# Recognition of a MarR-type domain by a helical minibinder

The target was an HTH marR-type domain-containing protein from Thermoplasmata, and the sequence used may represent a single domain of it. Its binding site combined an exposed stretch of backbone where a helix ran into a loop, an acidic patch on a helix, and neighboring strands with a loop of their own.

Target sequence: MVEQVTSSIPIGKKIDDRDNIWANPHTYEDLPEEVKRYLADRRSRTDEKTTLQRLEGKHILSLIVYLNSMSPVTKSDIYNDVARHANMVAKLKALEDMELIQIYCSGRTNTNIVIITQKGREVAERISRIVDIIDGREDLI

Starting minibinder, 78 residues: NELEEKLEELKDIGFRARMRYRRFYRAIKEAGANSKEARRTLRIQRRRSAEIQQIVREDIEDVEKEMEKERKKKKKKQ

A model of the two together, with the target as the first chain:
Amino acid sequence: MVEQVTSSIPIGKKIDDRDNIWANPHTYEDLPEEVKRYLADRRSRTDEKTTLQRLEGKHILSLIVYLNSMSPVTKSDIYNDVARHANMVAKLKALEDMELIQIYCSGRTNTNIVIITQKGREVAERISRIVDIIDGREDLI
Amino acid sequence: NELEEKLEELKDIGFRARMRYRRFYRAIKEAGANSKEARRTLRIQRRRSAEIQQIVREDIEDVEKEMEKERKKKKKKQ
Repeated sequence: MVEQVTSSIPIGKKIDDRDNIWANPHTYEDLPEEVKRYLADRRSRTDEKTTLQRLEGKHILSLIVYLNSMSPVTKSDIYNDVARHANMVAKLKALEDMELIQIYCSGRTNTNIVIITQKGREVAERISRIVDIIDGREDLI
Repeated sequence: NELEEKLEELKDIGFRARMRYRRFYRAIKEAGANSKEARRTLRIQRRRSAEIQQIVREDIEDVEKEMEKERKKKKKKQ
């Protein structure tokens, strides 16, 4: 029954036991700090994707811009307009996970209608502006 | 309530489908386009808009029926 409310402000102490020299004779903990950081960074990069990495997916940016113009649109019509292959399901799921679209599923007709959200519209407009900047286009109206 | 929110969502989907078709129609008319391709494009977009509007109308009917059942259930309890 020892609940420790620490009576001392941690003086130079970290919470990480990996800095405890008593516990690490000649293993991972003996590695130079620079190498430990490299290994940790490597695991983080292989296990999780950043938002930027999710946007780098094939056709993701194009799909966002397309949906800004074509929403609401059925999944069937997306396949006809863009591409008919299995990766489209995963791409729409990625957009949904980023809250850029919503998918309405009609149980009566078994039809999925894809609808761009307000966040999705804002993202699409910024993607289009980035393209315009790169292409040197100006809106002179 | 939940049924009213679904009803408004469905109405919004139908409205946006109709506005998408009108946007295509206006753009083609303002450009003066009267080619075979322009007419085909309008037919396709009209058909797609009509499809979504029909799906939504049928689901709206289902929601309205459920709302009427809830209204009658409330009356019996009062």

All structures and binding outcomes described here were computed, and none was measured.

Helix 1 of the binder lay along target S69 to P72 and the strand residues Y104 and I115. Helix 2 ran from the target's acidic D77 and D81, across P72 to T74, to the loop carrying R108. Each round applied mutations to the best design so far, called the parent sequence, and was judged against it.

## The central loop and the neighboring strands

In round 1, R20Q+E51R ranked better than the starting design. Binder R20 had rested against target M70 and hydrogen-bonded to the backbone of M70 and P72. Q20 bonded to the backbone of S69, M70 and S71, a role suited to an amide that can both donate and accept. On helix 2, E51R removed a negative charge near target D77, although the arginine only grazed T111. Either change could have helped, and both were carried forward.

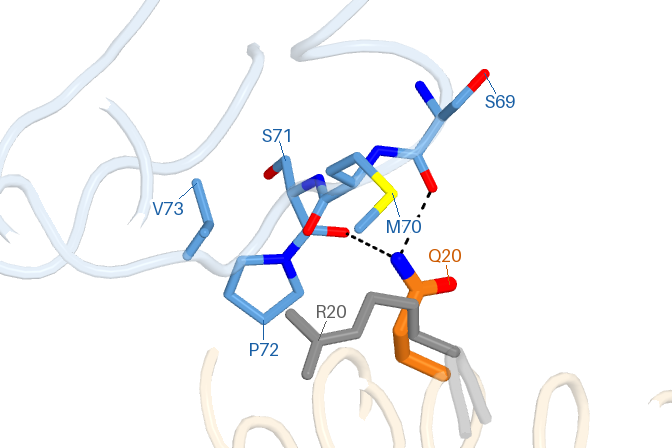
Binder R20Q is shown with the old side chain in gray, the new one in orange and target S69 to V73 in blue. Throughout, dashed lines are the polar contacts of just the one model drawn; a bond that most other predictions lack is treated as absent in the text.

Round 2 tried I55N+D59W, and predicted binding was far weaker. On helix 2 of the parent sequence, I55 lay against target T109 and T111, while D59 hydrogen-bonded to target Y104 and S106. The variant could not be placed reliably, so its contacts were unknown. Lost nonpolar packing and crowding by tryptophan were both plausible causes.

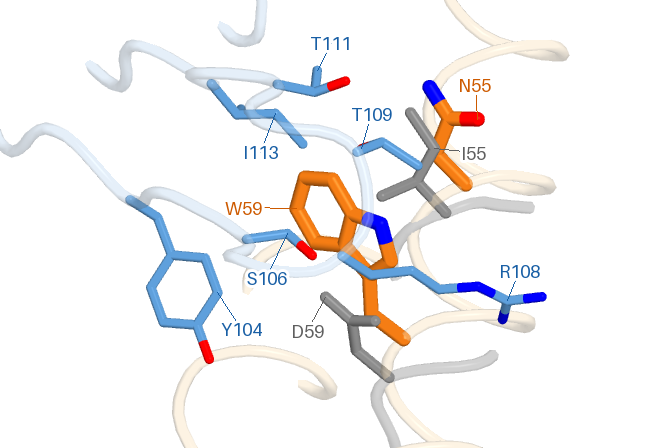
Binder I55N+D59W is shown with target Y104, S106, T109 and T111.

Round 3 introduced R16Q+Q45R, which was predicted to be helpful. Binder Q16 stayed against target P72, giving up the arginine's contact with I115 and its hydrogen bond to the I116 backbone. It also removed a positive charge near target R121, which may have outweighed those losses. Binder R45 retained the contact with target M70, and binder R23 gained a hydrogen bond to S69. Both mutations joined the parent sequence, with their separate contributions unresolved.

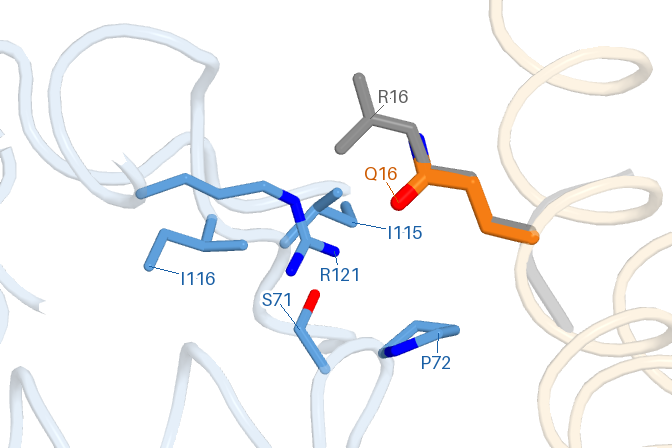
Binder R16Q is shown with target P72, I115, I116 and R121.

In round 4, E8A+E58G left predicted binding about the same and was not adopted. Binder position 8 had no persistent target contact before or after, while G58 lost the glutamate's packing against target R108. That contact therefore appeared dispensable.

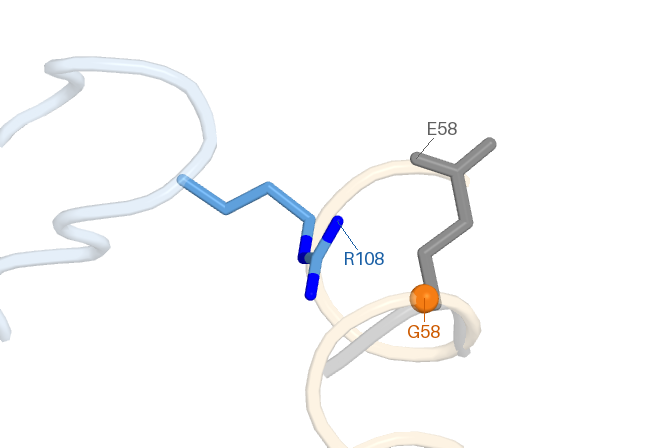
Binder E58G is shown beside target R108.

## The surface around target M70 and P72

The round 5 pair, R23W+I52L, ranked worse. Binder W23 lost the arginine's hydrogen bonds to target S69. On helix 2, I52 had fitted against target P72, V73, T74 and I113, whereas leucine reached only P72 and I113. Isoleucine and leucine are equal in size but branch at different carbons, which suggested that shape mattered here, although the pair did not isolate that effect.

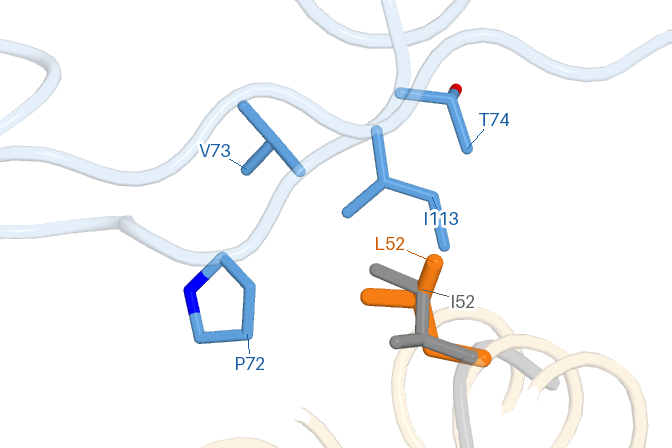
Binder I52L is shown with target P72, V73, T74 and I113.

Round 6 placed R23L+I52W at the same positions and ranked far worse. Binder W52 kept the isoleucine's partners and added a hydrogen bond to the target P72 backbone. On helix 1, however, L23 made no lasting contact, Q16 left target P72, and Q20 rearranged its hydrogen bonds. The large indole may have been accommodated at the expense of the rest of the interface.

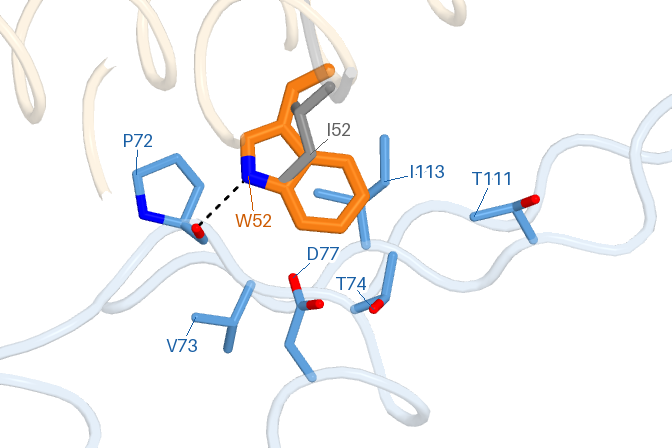
Binder I52W is shown among target P72, V73, T74 and I113.

With L10F+I52L in round 7, predicted binding was much weaker. Binder L52 again missed target V73 and T74, and F10 lost the contact that L10 had made with target Y104. Binder Q20 and R23 also lost hydrogen bonds. An aromatic ring near a tyrosine did not guarantee stacking, and poorer packing on both helices may explain the size of the decline.

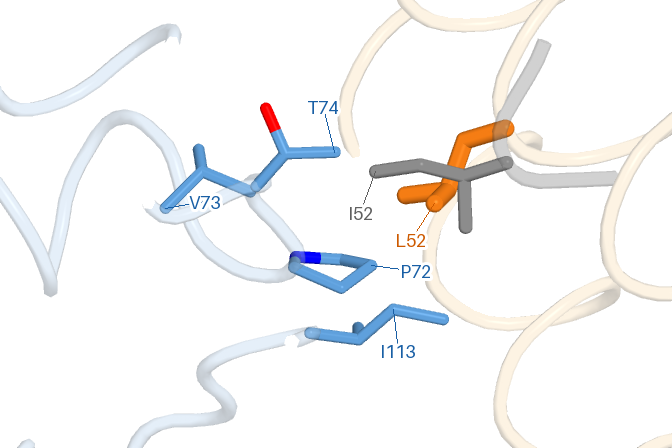
Binder I52L is shown beside target P72 to T74 and I113.

Round 8 tested R23Q+F24Y, which was predicted to be harmless but was not retained. Binder Q23 no longer bonded to target S69, and Y24 only brushed S69 and M70, where phenylalanine had packed against M70. Meanwhile, binder Q20 exchanged its bond to the S69 backbone for bonds to the backbone of M70 and P72. Either this compensated, or the lost contacts had contributed little.

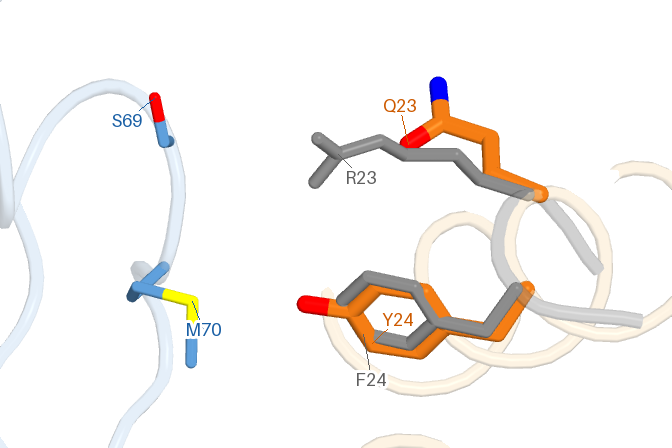
Binder R23Q+F24Y is shown with target S69 and M70.

In round 9, R45I+D62Q was predicted to be harmful. Binder I45 still touched target M70, but neutral Q62 could not replace the salt bridge from D62 to target R108. Binder E58 formed a salt bridge with R108 instead, while Q20 lost its bonds to the target S69 and S71 backbone. Removing the charge at either mutated position might have contributed.

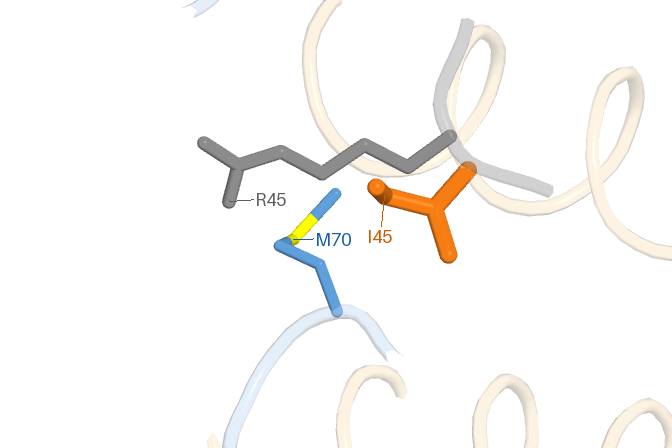
Binder R45I is shown beside target M70.

K6V+Q16A, in round 10, ranked worse than the parent sequence. Binder K6 had only skimmed target Y104, and V6 made no regular contact. A16 still met target P72, so the direct contacts explained little. Farther along helix 1, Q20 and R23 lost their hydrogen bonds to target S69, but similar losses had been tolerated in round 8.

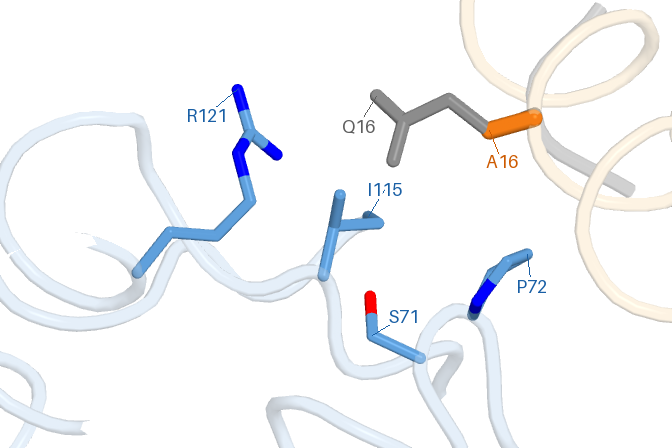
Binder Q16A is shown with target S71, P72, I115 and R121.

Round 11 combined F24M+I52V and gave weaker predicted binding. Binder M24 did not hold the contact with target M70. V52, like leucine before it, reached target P72 and I113 but missed V73 and T74. Valine retains isoleucine's branching with one carbon fewer, so it may have been too short to cover this surface.

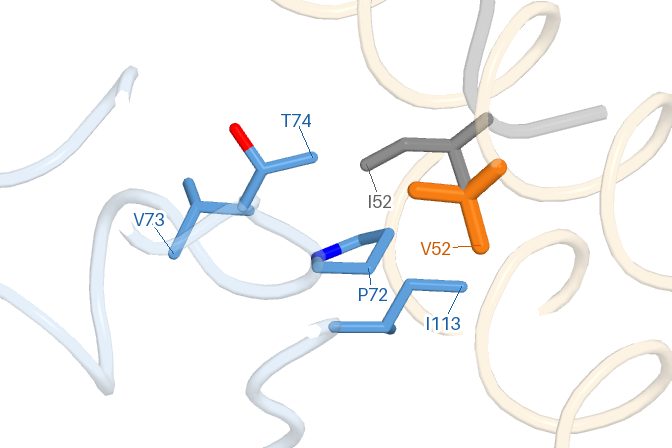
Binder I52V is shown with target P72, V73, T74 and I113.

## The polar and charged flanks

In round 12, E58Q+D59Y ranked far worse. Binder D59's hydrogen bonds to target Y104 and S106 gave way to a tyrosine that lay against S106 and bonded to its backbone. The binder shifted on the target, with L10 leaving Y104 and Q58 making no contact with R108. Because glycine had been tolerated at position 58, the likelier cause was replacement of the compact aspartate by a bulky ring, consistent with round 2.

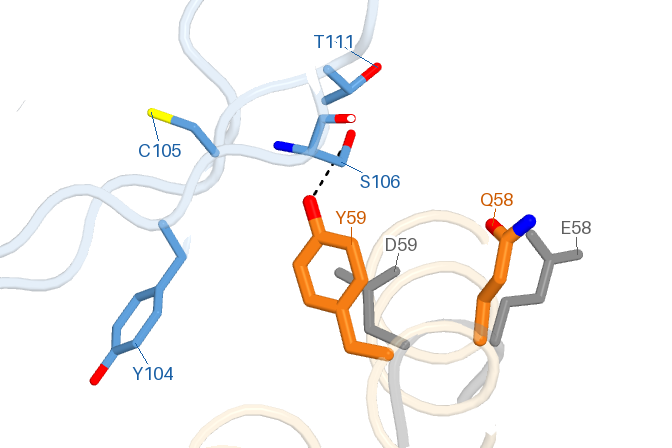
Binder E58Q+D59Y is shown with target Y104, C105, S106 and T111, with the old binder superimposed on the new pose.

The mutations of round 13, F24A+R48V, were predicted to be very harmful. On helix 2, R48 had formed salt bridges with target D77 and D81. Valine touched V73 and D77 but offered no charge to complement the acidic patch. Binder A24 also lost contact with target M70, so the decline could have reflected both electrostatics and packing.

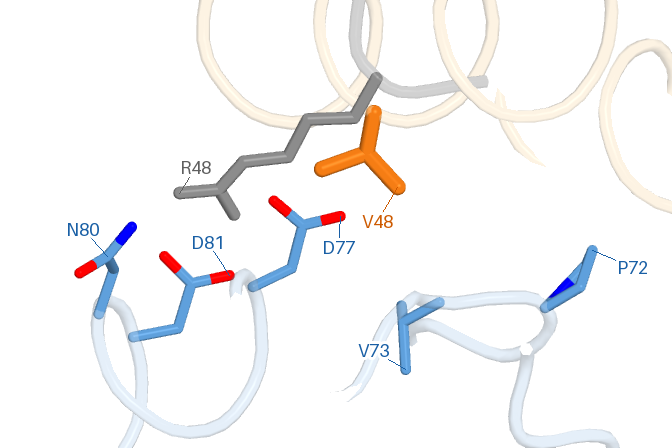
Binder R48V is shown with target V73, D77, N80 and D81.

Round 14 examined F24V+E58R, and predicted binding weakened. Binder V24 failed to reach target M70, and nearby Q20 and R23 lost hydrogen bonds to S71 and S69, respectively. Binder R58 remained against target R108 but brought like charges together. Repulsion and loss of the ring at position 24 were both reasonable explanations.

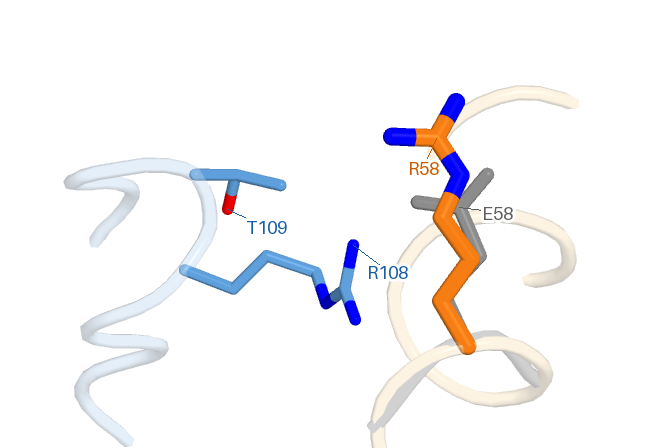
Binder E58R is shown beside target R108 and T109.

F24M+R48K followed in round 15 and ranked worse. This time binder M24 did contact target M70. Binder K48 preserved the salt bridge to target D77 but not the one to D81. Arginine's broad guanidinium group can span neighboring carboxylates more readily than lysine's ammonium group, so positive charge alone may have been insufficient, though F24M could have shared the cost.

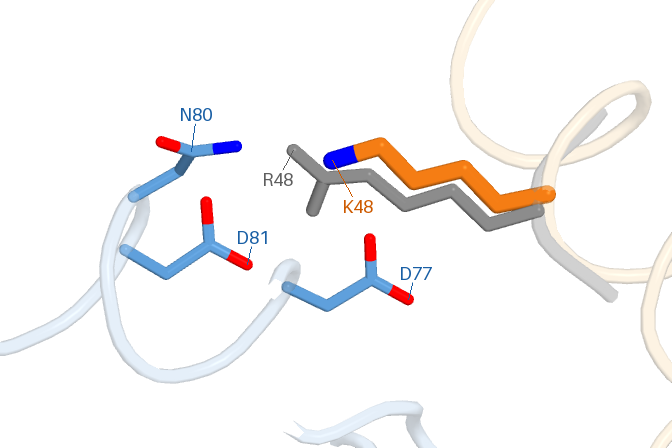
Binder R48K is shown with target D77, N80 and D81.

## The face of helix 1 and the R108 loop

In round 16, Q20L+E58P gave weaker predicted binding. Binder L20 settled against target M70, but its hydrocarbon side chain could not reproduce glutamine's hydrogen bonds to the S69 and S71 backbone. Binder P58 still touched target R108, although proline lacks a backbone NH and may have strained helix 2. On that helix, I52 lost contact with target T74.

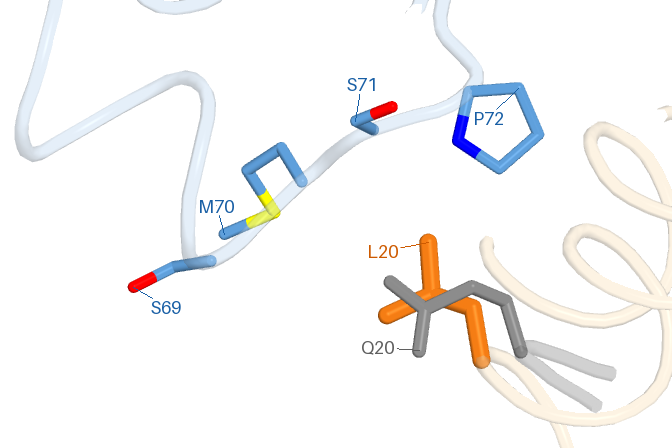
Binder Q20L is shown with target S69, M70, S71 and P72.

Round 17 introduced E9F+T41E, with essentially no change in rank. Binder E9 had scarcely reached target Y104, whereas F9 lay against Q102, Y104 and I115. Binder position 41 made no sustained contact in either form. Binder Q16 also gained a hydrogen bond to target R121, and R45 a salt bridge to target D81. The added contacts brought no clear predicted benefit, and the parent sequence was kept.

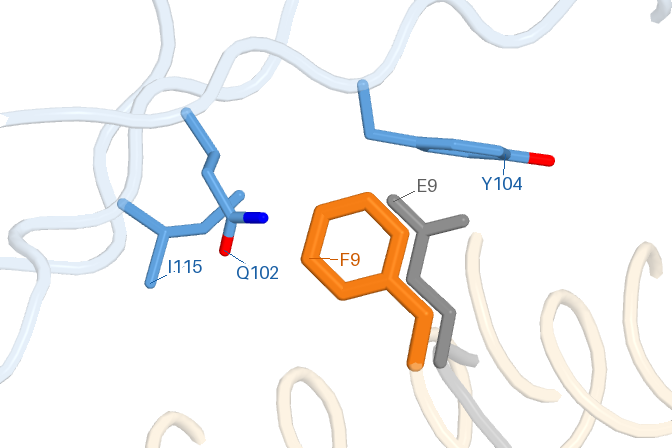
Binder E9F is shown with target Q102, Y104 and I115.

In round 18, L10I+E58S ranked worse. Binder I10 still met target Y104, while S58 made only glancing contact with R108. Binder Q20 and R23 lost hydrogen bonds to target S71 and S69, respectively. Given the earlier tolerance of glycine at position 58, altered branching at position 10 may have changed how helix 1 sat, but the contacts did not settle the cause.

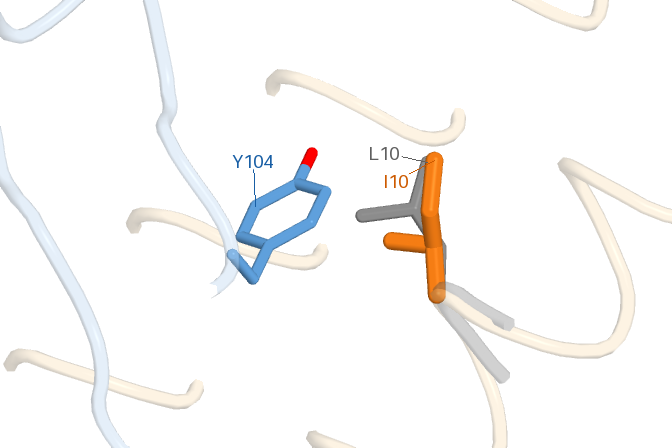
Binder L10I is shown beside target Y104.

## The assembled interface

The best design was the one reached in round 3, carrying R16Q+R20Q+Q45R+E51R. It ranked better than the starting design, and its interface was predicted with confidence.

Final sequence: NELEEKLEELKDIGFQARMQYRRFYRAIKEAGANSKEARRTLRIRRRRSARIQQIVREDIEDVEKEMEKERKKKKKKQ

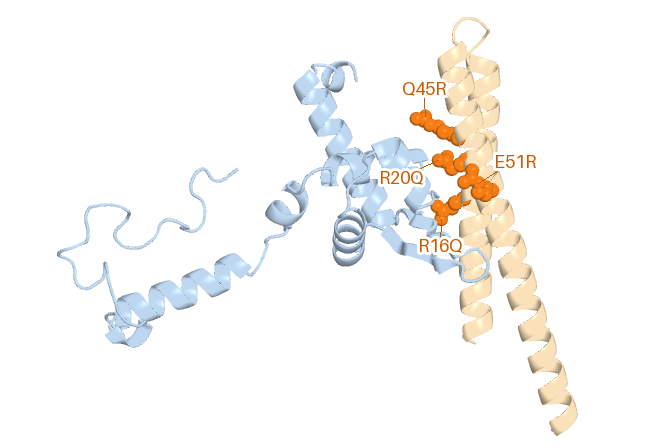
The final complex is shown with the target in pale blue, the binder in pale orange and the side chains that differ from the start as orange spheres.

On binder helix 2, the predictions favored isoleucine at position 52 to cover target P72, V73, T74 and I113, arginine at 48 to span D77 and D81, and a compact hydrogen-bond acceptor, aspartate, at 59 to meet Y104 and S106. Binder I55 against target T109 and T111, D62 paired with target R108, and R45 against target M70 supported this arrangement.

On helix 1, they favored glutamine at position 20 for the target's exposed backbone and glutamine at 16 beside P72. Binder L10 and the untested I13 supplied nonpolar packing on target Y104, and an aromatic ring at 24 appeared preferable near M70. The contacts of binder R23 and E58 could each be lost in at least one setting without a predicted penalty.

Because mutations came in pairs, these preferences remained inferences. The predictions disfavored designs with bulky rings at binder positions 52 or 59, leucine or valine at 52, and lysine or valine at 48. They also leaned against like charges near target D77 and R121. Overall, they favored matching shape, charge and hydrogen bonding at the existing interface over simply adding contacts.